Edits to a minibinder against an XRE family transcriptional regulator

The target was an XRE family transcriptional regulator from Cytophagales.

Target sequence: MRNKDKEFQKAFGKHVRRLREEKQWSQDQLATESKMEVNQISRIENGRHAANMHTIKAIAIALGKYPDELLRFEFPLKLNTDFSLLHRKKNRPATTATIIELLHTDYLEKPRSVLEITEKCADLYSVRLNSSATSGVLKKLVIEKKLKKTLSPKRKGSFLYEKRIK

Starting binder sequence: MVRSEIQFLANLLQLIDAELSSGQVRQARDDFRSFLFAFYAFKGYLRNNGIDDDEIREAVDQLERGASEIFRAIERLSS

Structure prediction before any mutation:
């Protein structure tokens, strides 16, 4: 996780805590009203867990606020412009680096074949991956429990890969 | 009022950046659409009210540059 993402998470968490305390609610009350776990509220408020827009909407509804009000706090704008695959090439083989970049997208939230993965990488990154090398990287990620492998319902003897559910 | 809206727009870009870094490209695209709507409305408000001091102009320029960077990142990750 990048250091500036952690700084933003802390600033956002302080703002959420302030809004909750204005309502004189406990974290448990906010968790109940937002349909979240109390530990998740605690981690968000302490900057240990990133909130997404879905979470922001749930918290805002619970607090009787519009979602944009959860984003009205002081924080200097510092965007991460480093989405280039080339920046990561220095430390990893191209096939592994490319698949890791694909994992940062939502593409593998649904089951995908090796062919679909290689075609998507070609579309996204202009990189033509070798199918055998891609299979090897995907299998390693399954062993590392970052992906799961299932049988294809459409094609006998082939596998689909998707992110493991958190 | 104007400062609060700058805060909102900047923090929304920051959230979209974090969504892209975590692979939530569809969510980032949806949130960026919301950002563009709000940002264009805000620029229109500034023009209609003659608001053009140096601090606000610089903040708008930063938002423009940040929006361009996010747009390019979304395009790359979606296509």
């Amino acid at each position: 996780m990048r250091n500036k993402d952690k700084e933003f998470q802390k600033a956002f968490g302080k703002h959420v805590r302030r809004l909750r305390e204005e309502k004189q609610w406990s974290q448990d009350q906010l968790a109940t009203e937002s349909k979240m776990e109390v530990n998740q509220i605690s981690r968000i408020e302490n900057g240990r867990h990133a909130a997404n827009m879905h979470t922001i909407k749930a918290i805002a509804i619970a607090l009787g606020k519009y979602p944009d009000e959860l984003l009205r706090f002081e924080f200097p704008l510092k965007l991460n412009t480093d989405f280039s695959l080339l920046h990561r090439k220095k430390n990893r083989p191209a096939t592994t680096a490319t698949i890791i970049e694909l994992l940062h997208t939502d593409y593998l939230e649904k089951p995908r074949s090796v062919l679909e993965i290689t075609e998507k990488c070609a579309d996204l990154y202009s990189v033509r991956l070798n199918s055998s090398a891609t299979s090897g990287v995907l299998k390693k990620l399954v062993i590392e429990k970052k992906l799961k492998k299932t049988l294809s319902p459409k094609r006998k003897g082939s596998f689909l890969y998707e992110k493991r559910i958190k | 009022m104007v400062r609060s809206e700058i805060q909102f727009l900047a923090n929304l870009l920051q959230l979209i950046d974090a969504e892209l870094s975590s692979g939530q490209v569809r969510q980032a695209r949806d949130d960026f659409r919301s950002f563009l709507f709000a940002f264009y409305a805000f620029k229109g408000y500034l023009r209609n009210n003659g608001i053009d001091d140096d601090e606000i102009r610089e903040a708008v320029d930063q938002l423009e540059r940040g929006a361009s960077e996010i747009f390019r990142a979304i395009e790359r990750l979606s296509s």

All structures and binding effects described here were computed, not measured.

1. The predicted verdict on serine 4 to glutamine in the binder was weaker binding. In the starting design, which remained the reference, this first-helix serine hydrogen-bonded to target Arg72 through both backbone and side chain. The variant could not be placed reliably, so a need for a short side chain here was only an inference.

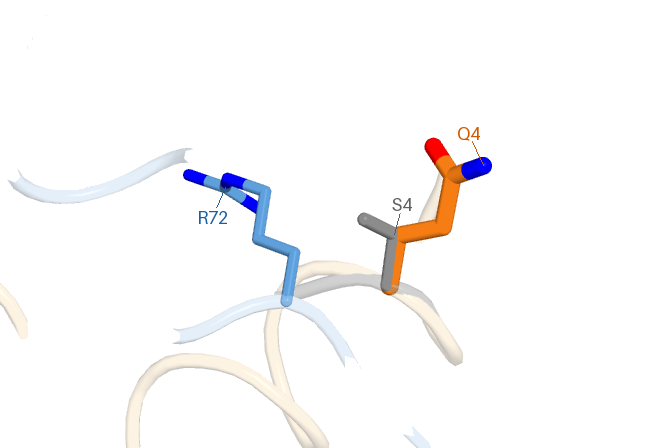
Serine 4 to glutamine near target Arg72, overlaid on the earlier pose, with the old side chain gray, the new one orange and the target blue. Here and below, any dashes link polar atoms that lie close in one sampled model; the text follows the consensus of the predictions, so the two can differ.

2. With aspartate 17 to tyrosine, modelled engagement with the target stayed about level. On the first helix, the aspartate had formed a salt bridge with target Arg2 and bonded to the Asn80 backbone, but lay near the like charge of target Asp5. Tyrosine lay against target Met1 and Phe83 in a shifted pose. Relief from repulsion may have offset the lost bonds, and the reference stood.

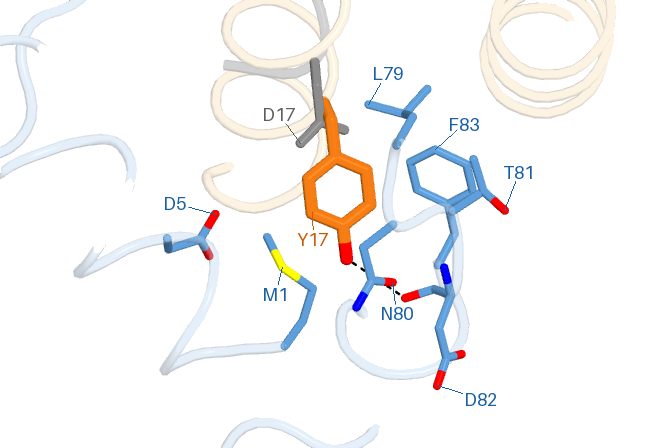
Aspartate 17 to tyrosine, with target residues including Met1, Asp5, Asn80 and Phe83.

3. Alanine 18 to methionine was examined next, and predicted binding was enhanced. The first-helix alanine had only grazed target Arg2, whereas methionine reached target Asp5 and Phe8. Its long, flexible, nonpolar side chain probably covered surface that a methyl group left open. This design became the reference.

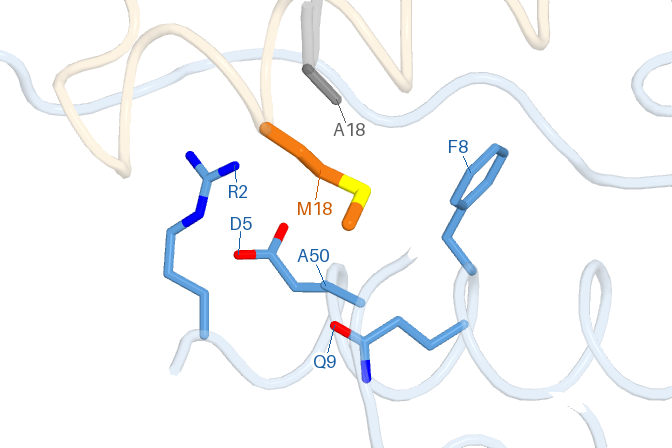
Alanine 18 to methionine, with target Arg2, Asp5, Phe8, Gln9 and Ala50.

4. The edit leucine 12 to glutamine fell far below the reference in predicted binding and was dropped. Leucine had rested against target Leu71 from the first helix, while glutamine hardly met it. A polar amide was probably a poor partner for this hydrophobic spot, and a new contact between binder Leu15 and target Met53 did not compensate.

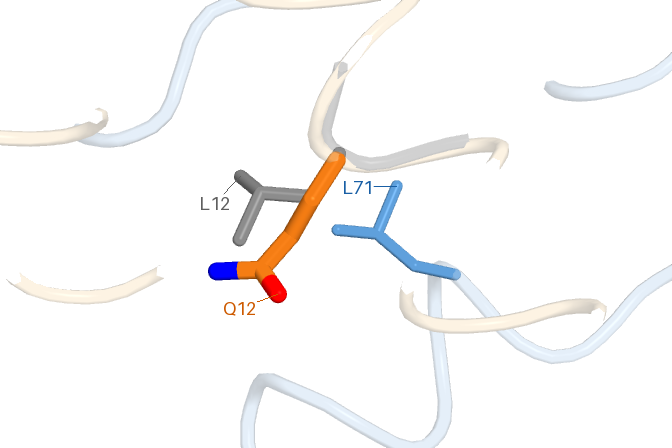
Leucine 12 to glutamine beside target Leu71, with the old binder overlaid on the new pose.

5. For glycine 23 to isoleucine, the computed binding outlook was neutral. This binder loop position had no lasting target contact, and isoleucine merely brushed target Lys90, apparently burying too little surface to matter. Glycine was retained.

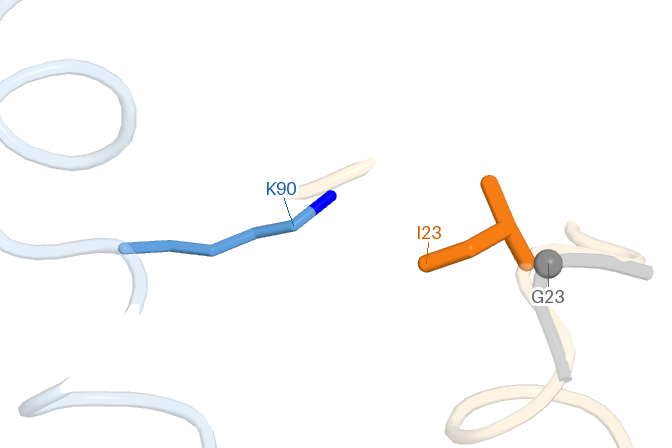
Glycine 23 to isoleucine near target Lys90, shown in the new pose.

6. The verdict on aspartate 17 to isoleucine was improved predicted binding. In the reference, aspartate formed salt bridges with target Arg2 and Lys4 and touched Leu79. Isoleucine gave up the bridges and lay against both target Leu79 and Phe83, suggesting that this patch did not need a charge. The pose also shifted, bringing binder Ile6 onto target Leu77 and bonding binder Gln7 to the target Phe75 backbone, while binder Gln14 lost contacts. Isoleucine joined Met18 in the new reference.

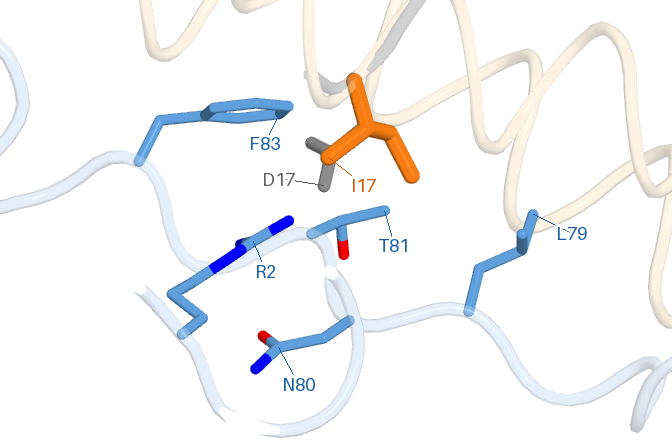
Aspartate 17 to isoleucine in the new pose, with target residues including Arg2, Leu79 and Phe83.

7. The leucine 15 to phenylalanine design was expected to engage the target about as well as the reference. On the first helix, leucine had contacted target Ile56, and the ring additionally reached target Phe8, Asn52 and Met53. The contacts did not explain why broader packing brought no gain, and leucine stayed.

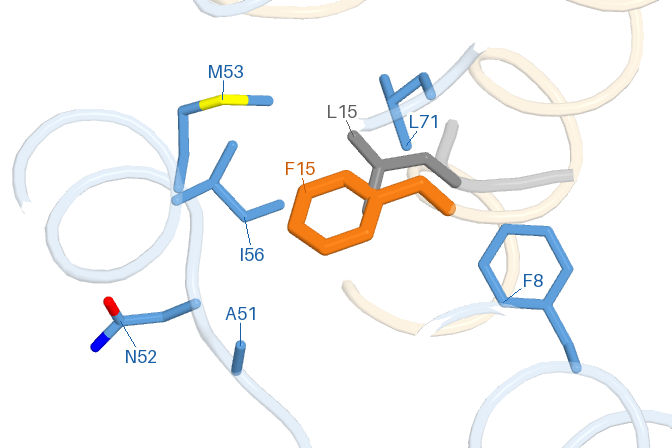
Leucine 15 to phenylalanine, with target residues including Phe8, Asn52, Met53 and Ile56.

8. When isoleucine 70 to methionine was examined, computed binding diminished. The third-helix isoleucine had lightly touched target Thr81 and Phe83. Methionine pressed more closely on that phenylalanine, but binder Ile17 lost its contact with target Leu79. The longer chain may have disturbed neighbouring packing, and it was not kept.

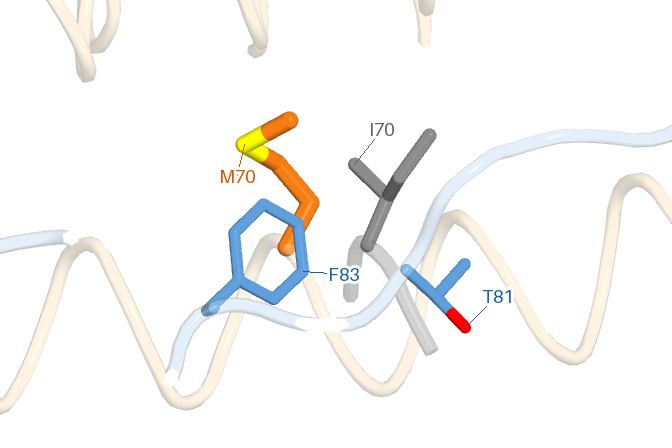
Isoleucine 70 to methionine, with target Thr81 and Phe83.

9. The edit alanine 59 to threonine roughly matched the reference in the predictions. Either residue only skimmed target Leu77 from the third helix. Elsewhere, binder Gln62 replaced Ile6 against that leucine, and binder Gln7 exchanged its bond to the target Phe75 backbone for one to Glu74. These trades seemed to cancel, and alanine remained.

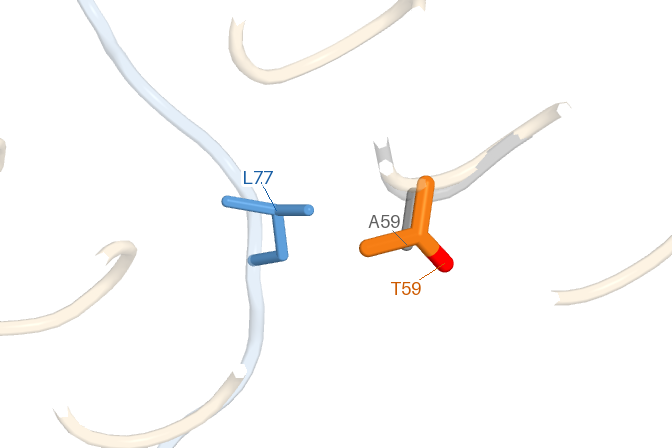
Alanine 59 to threonine beside target Leu77.

10. For isoleucine 17 to phenylalanine, the predicted binding outlook was negative. The ring kept contact with target Phe83 but not Leu79, and binder Leu20 lost its hold on target Phe83 as binder Glu69 gained one. A rigid ring probably fitted less well than the compact isoleucine, which stayed in the reference.

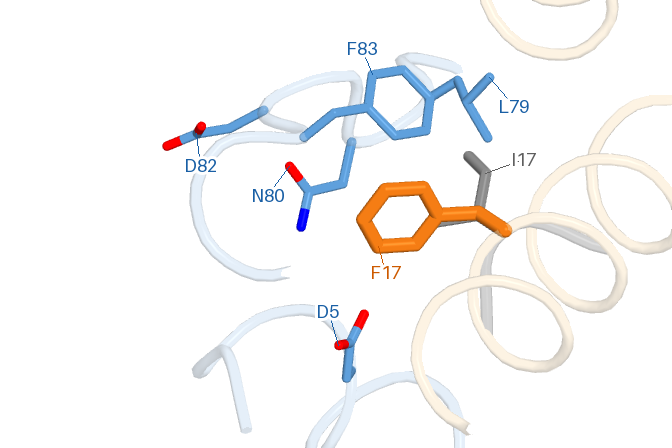
Isoleucine 17 to phenylalanine in the new pose, with target residues including Leu79, Asn80 and Phe83.

11. The computed verdict on glutamine 62 to arginine was poorer binding. The third-helix glutamine had sat at the fringe of target Leu77 and Lys78. Arginine settled on that leucine, but the pose moved, binder Ile6 left it, and binder Gln7 lost its bond to the target Phe75 backbone. Similar losses were tolerated in design 9, so they did not fully explain the decline. The edit was discarded.

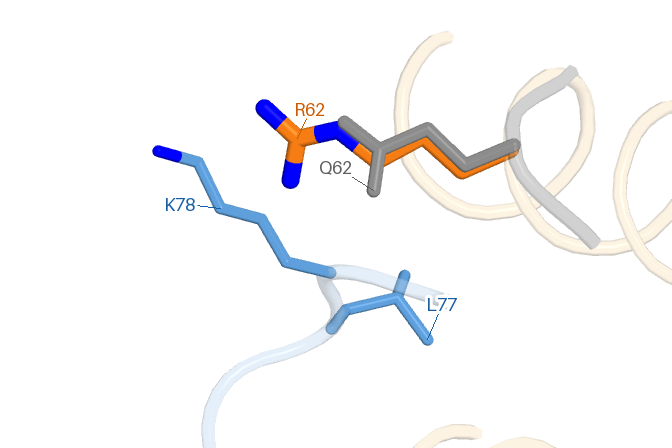
Glutamine 62 to arginine, with target Leu77 and Lys78.

12. With asparagine 11 to phenylalanine, predicted engagement faded sharply. The first-helix asparagine had nestled among target Phe8, Leu71 and Phe73, hydrogen-bonding to the backbone of the latter two. No dependable pose emerged for the variant, but a phenyl ring cannot make those bonds and may also have been too large. Asparagine was retained.

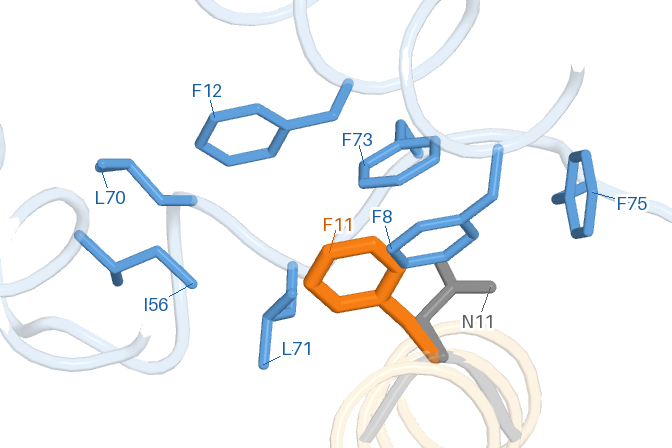
Asparagine 11 to phenylalanine overlaid on the earlier pose, with target residues including Phe8, Leu71 and Phe73.

13. Isoleucine 17 to valine was examined, and modelled binding was essentially unaffected. Valine, shorter by one carbon, kept target Phe83 and lost Leu79, suggesting that this position did not have to touch the leucine. The reference was unchanged.

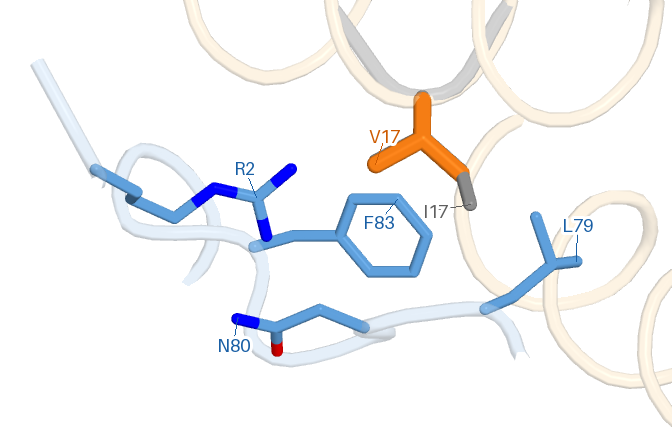
Isoleucine 17 to valine in the new pose, with target Arg2, Leu79, Asn80 and Phe83.

14. The edit isoleucine 17 to serine outperformed the reference in predicted binding. Packing against target Leu79 and Phe83 gave way to hydrogen bonds with target Arg2 and the Asn80 backbone. Binder Gln14 also released target Asp5, met Phe75 and Leu79, and bonded to the Lys78 backbone. A small, neutral hydroxyl plausibly offered the polar bonding of aspartate without its charge. This design, carrying Ser17 and Met18, became the reference.

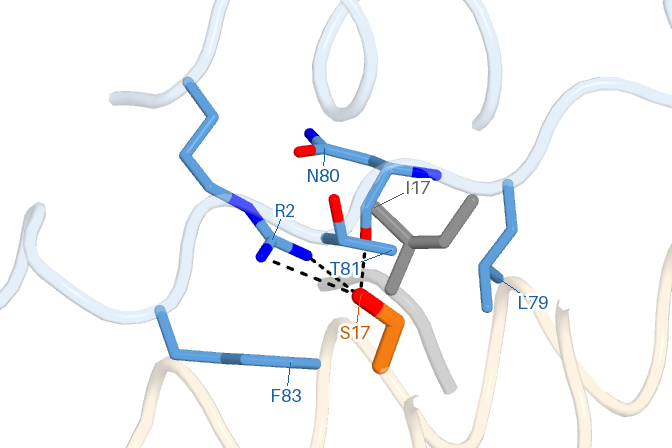
Isoleucine 17 to serine, with target Arg2, Leu79, Asn80, Thr81 and Phe83.

15. For glutamine 7 to tyrosine, the modelled binding outlook was unfavourable. The first-helix glutamine had run along target Phe73, Glu74 and Phe75, bonding to the backbone of the last. Tyrosine lost hold of target Phe75, the pose shifted, and binder Gln14 gave up the contacts it had just gained. The ring apparently could not stand in for the amide, so glutamine stayed.

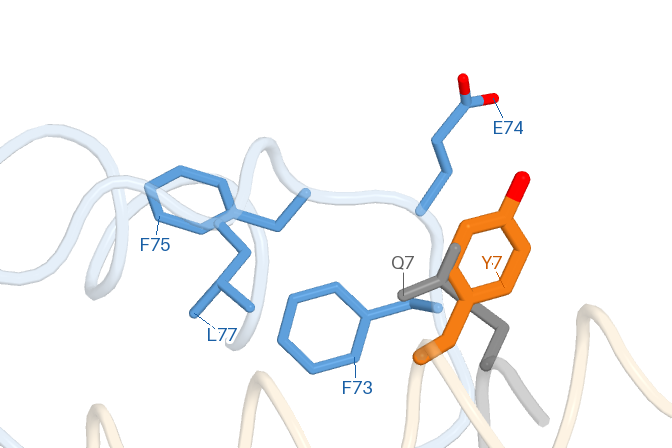
Glutamine 7 to tyrosine, with target Phe73, Glu74, Phe75 and Leu77.

16. The verdict on glutamine 7 to aspartate was weaker predicted binding. Of the glutamine's partners only target Phe73 remained, and binder Ile6 and Gln14 lost packing too. Aspartate was probably too short to reach the target Phe75 backbone, and target Glu74 may have repelled it. The reference stood.

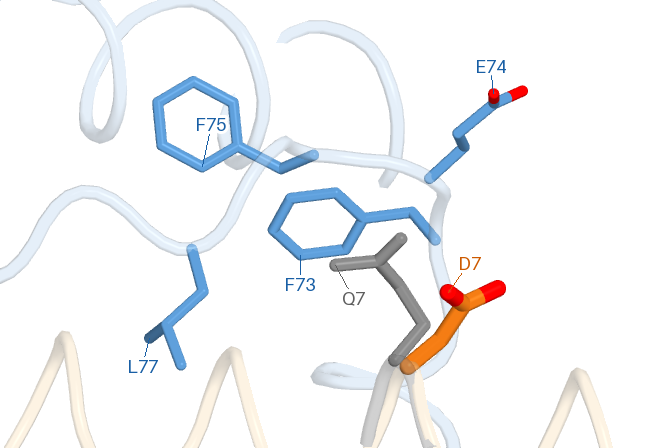
Glutamine 7 to aspartate, with target Phe73, Glu74, Phe75 and Leu77.

17. The serine 68 to glycine design was predicted to engage the target far more weakly. Neither residue made a persistent target contact, yet the pose moved and binder Gln7 and Gln14 lost their bonds to the backbone of target Phe75 and Lys78. Glycine tends to destabilize helices, so a loosened third helix was a possible indirect cause. Serine was kept.

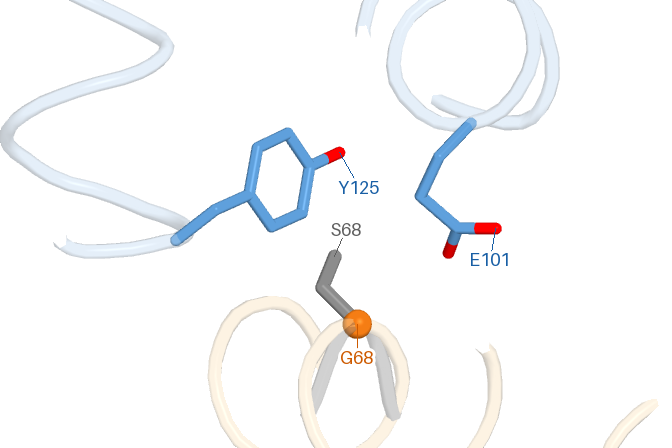
Serine 68 to glycine in the new pose, with target Glu101 and Tyr125.

18. When alanine 10 to serine was examined, predicted binding declined. The first-helix alanine had sat against target Leu77, whereas serine only grazed it and Phe75. Binder Ile6 also lost that leucine, and binder Gln7 lost its bond to the target backbone. A hydroxyl probably suited this nonpolar spot poorly, and the edit was not adopted.

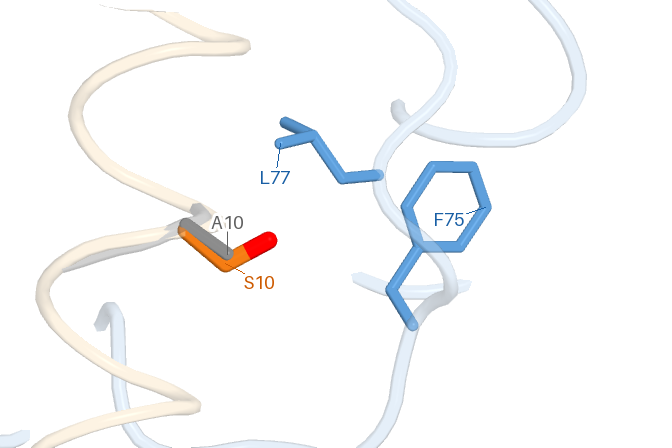
Alanine 10 to serine in the new pose, with target Phe75 and Leu77.

The best overall was design 14, which combined alanine 18 to methionine with a net change of aspartate 17 to serine. It was predicted to bind far better than the starting design, and its interface was modelled with confidence.

Final binder sequence: MVRSEIQFLANLLQLISMELSSGQVRQARDDFRSFLFAFYAFKGYLRNNGIDDDEIREAVDQLERGASEIFRAIERLSS

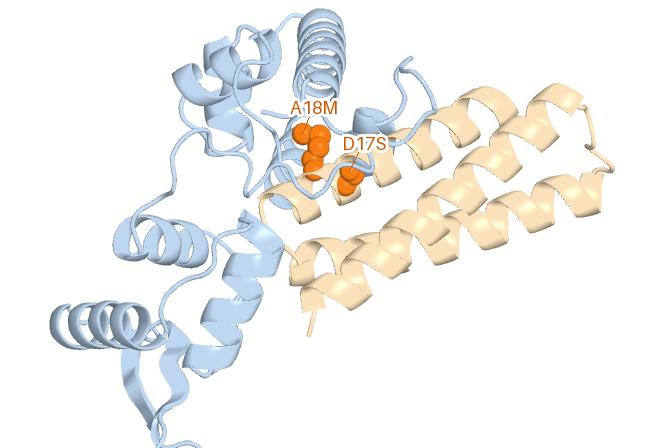
The final complex, with the target pale blue, the binder pale orange and the changed binder side chains, Ser17 and Met18, as orange spheres.

The predictions favoured a binder whose first helix followed the target loop from Arg72 to Phe83 and hydrogen-bonded to its backbone. Neutral amides at binder positions 7, 11 and 14 supplied such bonds, as did serine at 17, where branched nonpolar residues came second. Binder Ser4 and Glu5 held target Arg72. Nonpolar packing came from binder Phe8 and Leu12 on target Leu71, binder Ile6 and Ala10 on target Leu77, binder Met18 on target Phe8, and binder Leu20, Ile70 and Ala73 on target Phe83. For positions never edited, these roles rested on modelled contacts alone.

The predictions disfavoured aromatic rings in place of the binder's amides at 7 and 11, an acid at 7, polar residues at 10 and 12, and glycine at helical position 68. Longer side chains at 4, 62 and 70 also fared worse, while added bulk at 15, 23 and 59, or a ring at 17, brought no predicted gain.